Scientist: A proline sits in a loop of our target, between a glycine and a tyrosine, at the site facing our minibinder. The target is a winged helix-turn-helix transcriptional regulator from Streptomyces, possibly just one domain.

The target reads: MYATLGPQAARTFLAADTFDRDSPTRAVLGHVTNRWASLILAALTEGPYRYSALHHRIGGISQQMLSRNLKSLVGYGLVDRSKQANFPPHVTYTLTARGAELAEPLCALIHRVGAHAHELLQDQAESPTASKRHAPTSMTAEEGDPA

The starting binder reads: SRRERHRQRLINILHANNDPSPDSTPEERAARARLWRAVRAGRVPDTPRMLELMARAEAAVRRLRKAGDGDREERRAAKRELRAALREMAEEVQ

Here is the predicted structure of the unmutated complex.
């Protein structure tokens, strides 16, 4: 029986160059963990999506941002773009096996963020730097002065 | 194989109804996600109950296709039957 089955064992295997500015890991990480890419991967854990349905599913994403991120995710082999021959024909997006592997920890992160979101937002709103944006008058000696 | 054909049937059902409606509940989305996970893992049950549910879902999909945009009540009734079948199928998978 080994304690290596837990999340700590997984964390001990970060690539040695993870924190190097030129690492392959950092180059890809930005394209996978950005706001829209992470939400796209999370939505696709729900199953196949047509473009318009995915656009609707992710509130606030522009068509330009959706298309850009889908192209990137398809290019990395994380999302499969396939044409369904049904009438009428349509394109659907699904997670590849590698995409599903990456989407799992992203969903876990999003879930934990959601569990604390109200508290995190409240704490930010009450921080010294946040109050400077709120009041232009005497609350921080002068208006708008960041901490 | 027979298991592979049944897996493909479920894939087809999920593709045919891949647009969650604005009124989809979180529970319905979770059920769909569980079914899709079972498809990817190759763990679609090969039981008489699962086959019955897939047949019900396929019938609902045909009703949706036949009704088109012109018969809103028929589309809603068929969608409701499809959602029920998907929920019950999700209970059959782990």
């Amino acid at each position: 029986m080994y304690a290596t089955l837990g999340p700590q064992a997984a964390r001990t295997f970060l690539a040695a160059d993870t924190f190097d500015r030129d690492s392959p890991t950092r180059a890809v990480l930005g394209h996978v963990t950005n706001r829209w890419a992470s939400l796209i991967l999370a939505a696709l854990t729900e199953g196949p999506y047509r473009y318009s349905a995915l656009h609707h599913r992710i509130g606030g994403i522009s068509q330009q941002m959706l298309s850009r991120n889908l192209k990137s995710l398809v290019g990395y082999g994380l999302v499969d773009r396939s044409k369904q021959a049904n009438f009428p024909p349509h394109v659907t997006y699904t997670l590849t096996a590698r995409g599903a592997e990456l989407a799992e920890p992203l969903c876990a992160l999003i879930h934990r963020v959601g569990a604390h979101a109200h508290e995190l937002l409240q704490d930010q709103a009450e921080s010294p730097t946040a109050s400077k944006r709120h009041a232009p008058t005497s609350m921080t000696a002068e208006e708008g002065d960041p901490a | 194989s027979r298991r592979e054909r049944h897996r493909q049937r479920l894939i087809n059902i999920l593709h045919a109804n891949n647009d969650p409606s604005p009124d989809s509940t979180p529970e319905e989305r979770a059920a769909r996600a569980r079914l899709w996970r079972a498809v990817r893992a190759g763990r679609v049950p090969d039981t008489p109950r699962m086959l019955e549910l897939m047949a019900r879902a396929e019938a609902a999909v045909r009703r949706l296709r036949k009704a088109g945009d012109g018969d809103r009540e028929e589309r809603r009734a068929a969608k409701r039957e499809l959602r029920a079948a998907l929920r019950e199928m999700a209970e059959e998978v782990q």

How do they meet?

Colleague: That proline is target P48. The binder's first two helices and their connecting loop gather around it, reaching the neighbouring strands and helices. All these structures and binding effects, however believable, are computed rather than measured. Each mutant is compared with the parent, the best design so far.

Scientist: Can you tell me whether P20→R/A33→I damages the interface?

Colleague: Yes, predicted binding suffers badly. Binder P20, in the loop, rests against target Y49, while A33 in helix 2 grazes target T45 and E46. The mutant has no reliable placement, so I can only guess that the loop misses proline's rigidity or that isoleucine is too bulky.

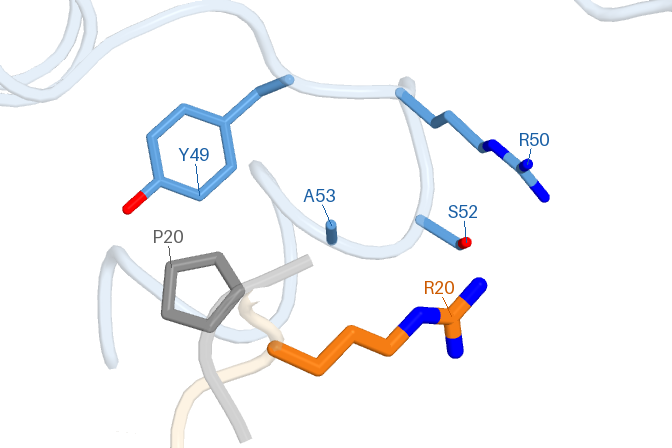
P20→R near target Y49 and R50, with the old side chain gray, the new one orange and target residues blue. In every panel, a dashed line is a polar contact in that particular model; the description keeps to bonds found in a majority of the models.

Scientist: With L14→F/D19→E, is binding tightened or loosened?

Colleague: Tightened greatly, by the look of the prediction. In helix 1, L14 has no steady contact, but F14 lies against target P48, and aromatic rings suit proline's surface. In the loop, the longer E19 keeps aspartate's salt bridge to target R50 and contact with A53, adding a hydrogen bond to the R50 backbone and contact with Y49. Binder N17 also engages R50. Either mutation could be responsible, and both enter the parent.

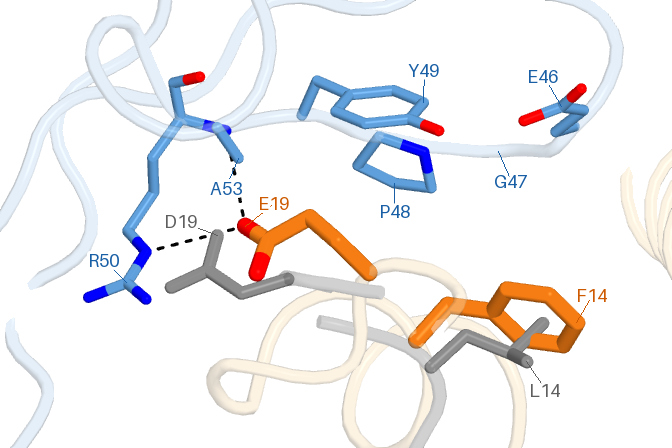
L14→F and D19→E with target P48, Y49, R50 and A53.

Scientist: Does the R40→Y/R65→I mutant bind more tightly than this parent?

Colleague: No, it is predicted to bind far less tightly. Position 40 in helix 2 only skims the target around L95, with either side chain. In helix 3, R65 leans on target F87, which isoleucine scarcely reaches. Binder R32 also loses its hold on target E46. Those losses may explain the drop.

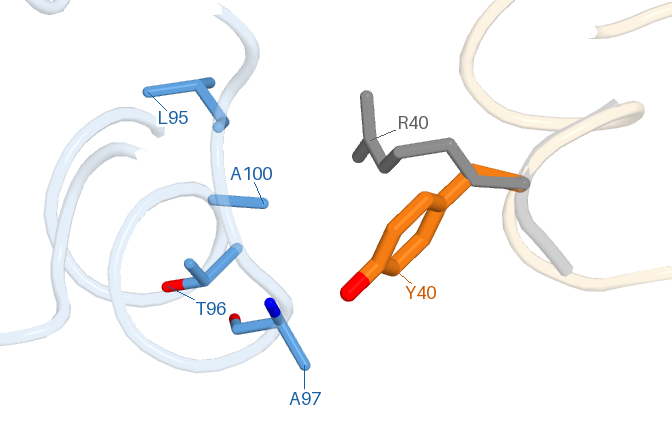
R40→Y near target L95, T96, A97 and A100.

Scientist: Should H15→Y/E19→S be avoided?

Colleague: Yes, expected binding drops. In helix 1, H15 touches target P48 and Q84 and hydrogen-bonds to H90 and T92. Tyrosine keeps the P48 and Q84 contacts but bonds to T94 instead. S19 retains the bond to target R50's backbone but cannot form the salt bridge, which plausibly contributes to the loss.

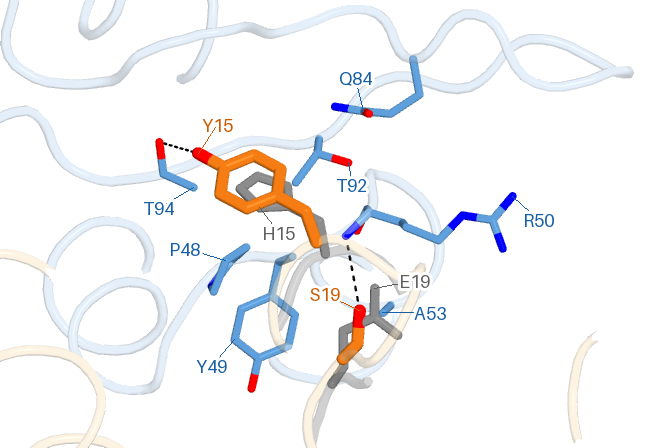
H15→Y and E19→S with target P48, R50, Q84, T92 and T94.

Scientist: Is complex formation favoured or disfavoured by H15→Y/R32→Y?

Colleague: Strongly disfavoured in the model. Besides replacing H15, this removes the helix 2 arginine that hydrogen-bonds to the backbone of target E46. No trustworthy arrangement emerges, so I cannot say what either tyrosine does.

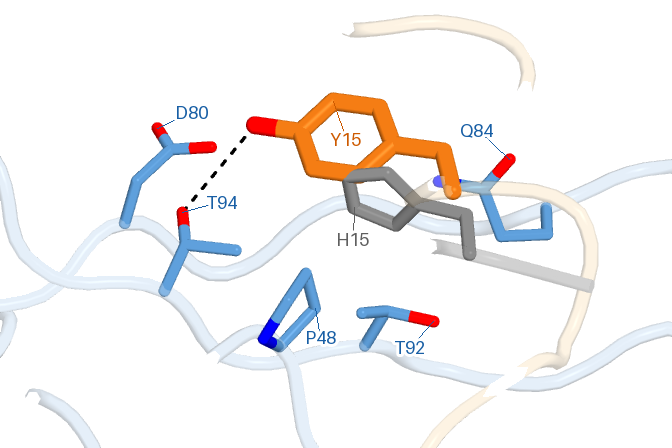
H15→Y near target P48, Q84, T92 and T94.

Scientist: Does H15→Y/R40→Y help or hurt?

Colleague: It hurts predicted binding severely. Y15 again trades the bonds to target H90 and T92 for one to T94. Y40 reaches target A97 and bonds to its backbone, where arginine made only glancing contacts nearby. These contacts don't explain so large a fall, though every mutant with Y15 so far has lost ground.

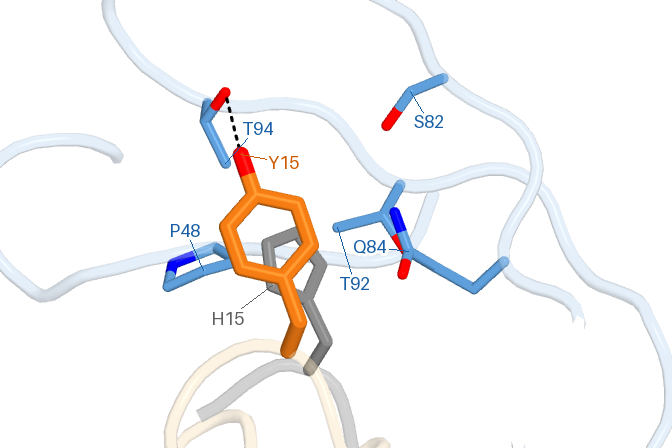
H15→Y near target P48, S82, Q84, T92 and T94.

Scientist: Would E19→S/R32→Y damage the interface?

Colleague: Yes, computed binding suffers heavily. Of glutamate's contacts, S19 keeps only target Y49, and binder N17 lets go of target R50 too. Y32 touches target E46 without arginine's hydrogen bond. Weakening polar attachments in both the loop and helix 2 may be too much.

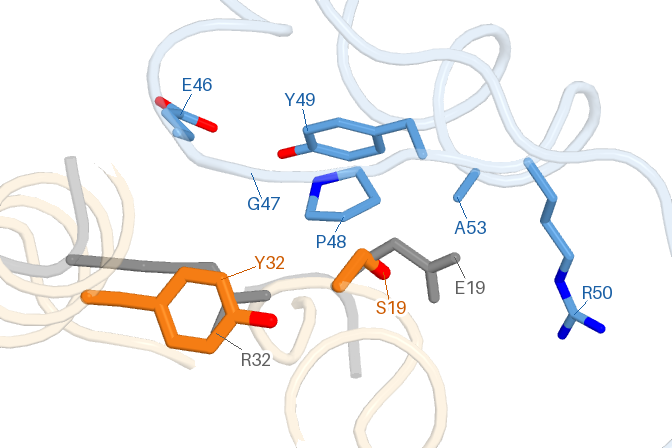
E19→S and R32→Y with target E46, Y49 and R50.

Scientist: Does E19→R/R29→T tighten or loosen binding?

Colleague: The prediction has it loosening sharply. R19 puts a positive charge beside target R50, replacing attraction with likely repulsion. In helix 2, T29 escapes the like charge of target R57 but gives up R29's salt bridge to E46. New contacts from binder N18 apparently cannot compensate.

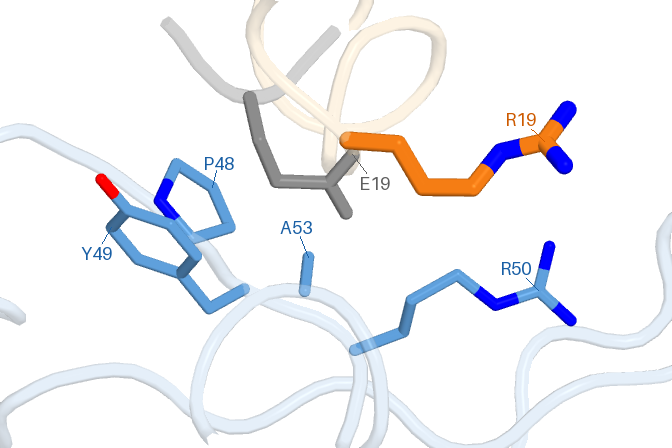
E19→R near target Y49, R50 and A53.

Scientist: Does the A33→S/R34→W mutant bind more tightly than the parent?

Colleague: No, far less tightly, according to the model. In helix 2, position 33 still just brushes target T45 and E46, and neither residue at 34 makes steady contact. Binder N17 and E19 lose hydrogen bonds to target R50, but the local contacts don't reveal why.

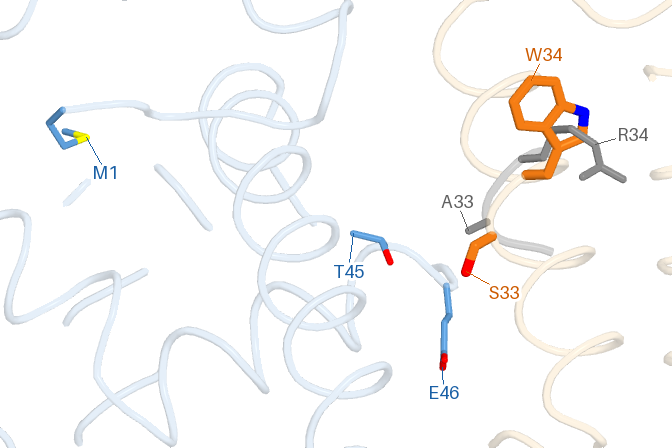
A33→S and R34→W with target M1, T45 and E46.

Scientist: Should we avoid E19→D/R40→S?

Colleague: Yes, predicted binding drops steeply. Aspartate keeps the charge facing target R50 but shortens the reach, and serine removes a light touch on target L95 and A100. The mutant cannot be placed with confidence. The starting binder docks with D19, so aspartate alone seems an incomplete explanation.

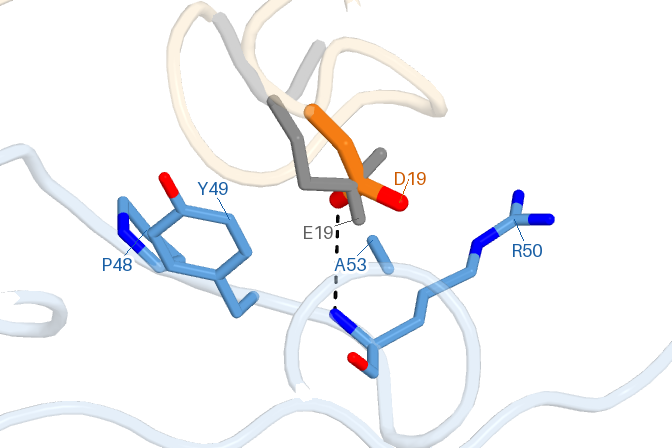
E19→D near target Y49, R50 and A53.

Scientist: Does W36→L/R37→G favour or disfavour the complex?

Colleague: It is predicted to disfavour it strongly. W36 in helix 2 covers target E46, G47 and P48, while R37 has no lasting contact. No dependable complex appears. Leucine may cover too little of that loop, and glycine may destabilise the helix.

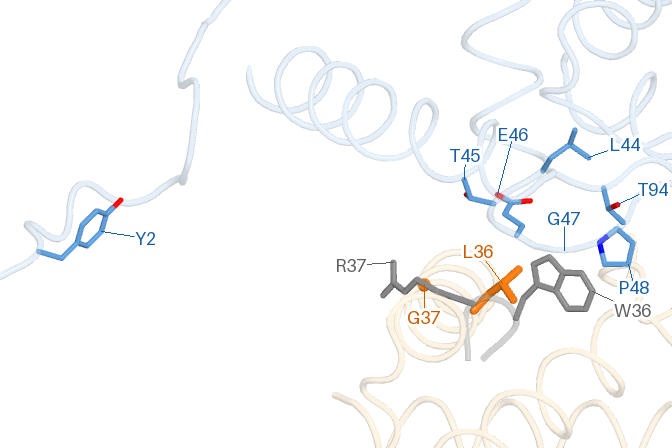
W36→L and R37→G with target E46, G47 and P48.

Scientist: Does E19→Q/R37→Y help or hurt?

Colleague: It hurts expected binding a great deal, leaving the docking uncertain. Glutamine has glutamate's length but lacks the charge for a salt bridge to target R50. That is a reasonable suspect, although replacing binder R37 could matter indirectly.

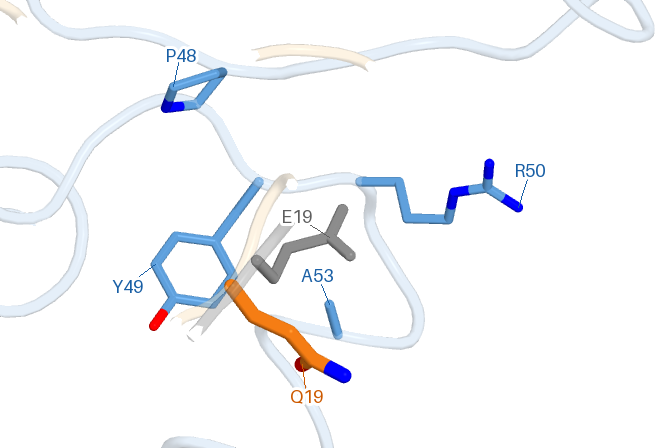
E19→Q near target Y49, R50 and A53.

Scientist: Can you tell me whether R32→Y/R40→Y damages the interface?

Colleague: No, it likely benefits binding in the model, and both mutations join the parent. Y32 gives up the bond to target E46 and only grazes that area. Y40 settles against target L95 and A100, hydrogen-bonding to the backbones of L44 and L95. The binder shifts: in helix 1, R7 bonds to target T94 and L95, and I11 meets T94. Meanwhile binder H15 leaves target P48, and N17 leaves R50.

Each tyrosine appears in losing mutants with other partners, so I infer that the gain depends on the combination and its new placement.

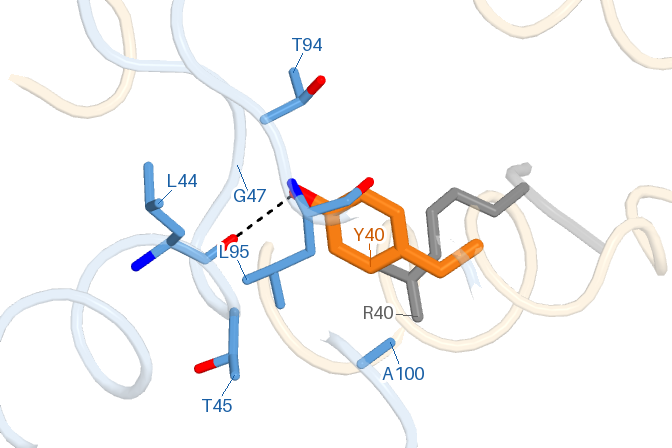
R40→Y with target L44, T94, L95 and A100.

Scientist: With P20→N/P22→L, is binding tightened or loosened?

Colleague: Loosened greatly, going by the prediction. In the new parent, P20 lies against target E46, G47 and Y49, and P22 against target H56. The mutant finds no convincing position. Prolines restrict the backbone, so these may shape the binder's loop as well as supply contacts.

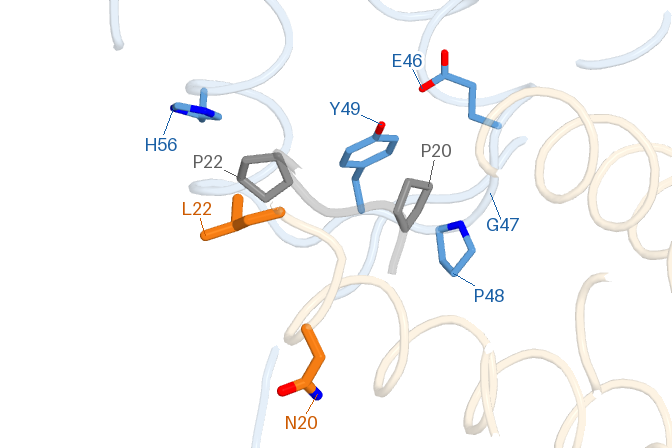
P20→N and P22→L, laid onto the parent's pose, with target E46, G47, Y49 and H56.

Scientist: Does the N12→Q/W36→H mutant bind more tightly than the parent?

Colleague: No, it is modelled to bind much less tightly, with no clear placement. N12 in helix 1 only skims target Q84 and N86, whereas W36 still covers the P48 loop. Histidine is aromatic, but perhaps too small and polar for that job.

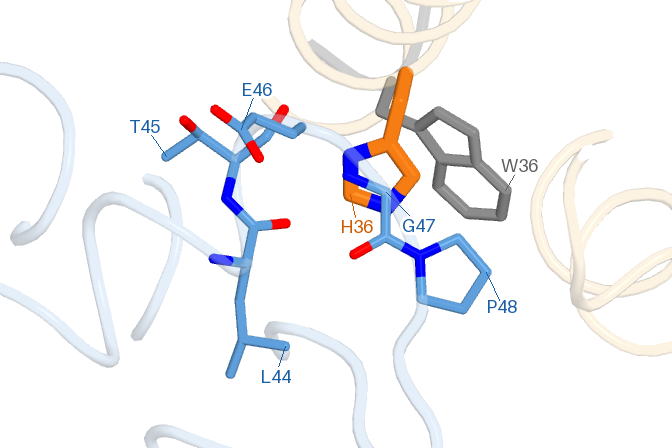
W36→H near target E46, G47 and P48.

Scientist: Should N12→T/W36→Q be avoided?

Colleague: Yes, predicted binding falls a long way, again without a credible complex. Threonine changes a marginal contact, while glutamine removes the ring covering target G47 and P48. Glycine has no side chain, leaving room for a broad, flat partner. Every W36 replacement fares badly, which suggests tryptophan fills that role, though none comes without a second mutation.

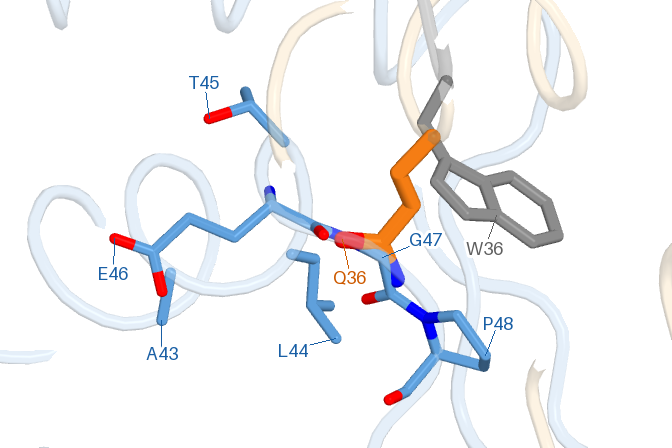
W36→Q, laid onto the parent's pose, with target E46, G47 and P48.

Scientist: Which design is best overall?

Colleague: The one carrying L14→F/D19→E/R32→Y/R40→Y. Its interface is confidently modelled, and its predicted binding is far better than the starting binder's.

Its sequence is: SRRERHRQRLINIFHANNEPSPDSTPEERAAYARLWRAVYAGRVPDTPRMLELMARAEAAVRRLRKAGDGDREERRAAKRELRAALREMAEEVQ

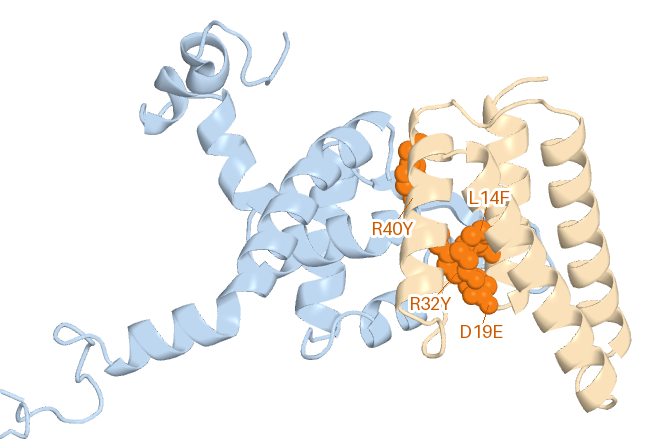
The whole final complex, with the target pale blue, the binder pale orange and side chains that differ from the start as orange spheres.

Scientist: So what does this target want from a binder?

Colleague: The predictions favour broad rings against its P48 loop, supplied by binder F14 and W36, with prolines at binder 20 and 22 meeting target Y49 and H56. They favour tyrosine at 40, bonding to the target's L44 and L95 backbone, when paired with tyrosine at 32. Along the target's strands, binder R7 and Q8 provide hydrogen bonds to T94 and Q84, and I11 adds nonpolar contact. Binder H15 and N18 engage target R50.

Glutamate at binder 19 is favoured in the earlier placement, opposite target R50, although its salt bridge is not among the final contacts. The predictions argue against a positive charge there, tyrosine at 15, smaller side chains at 36 and replacing the loop prolines. Since the mutations all come in pairs, each of these preferences is an inference.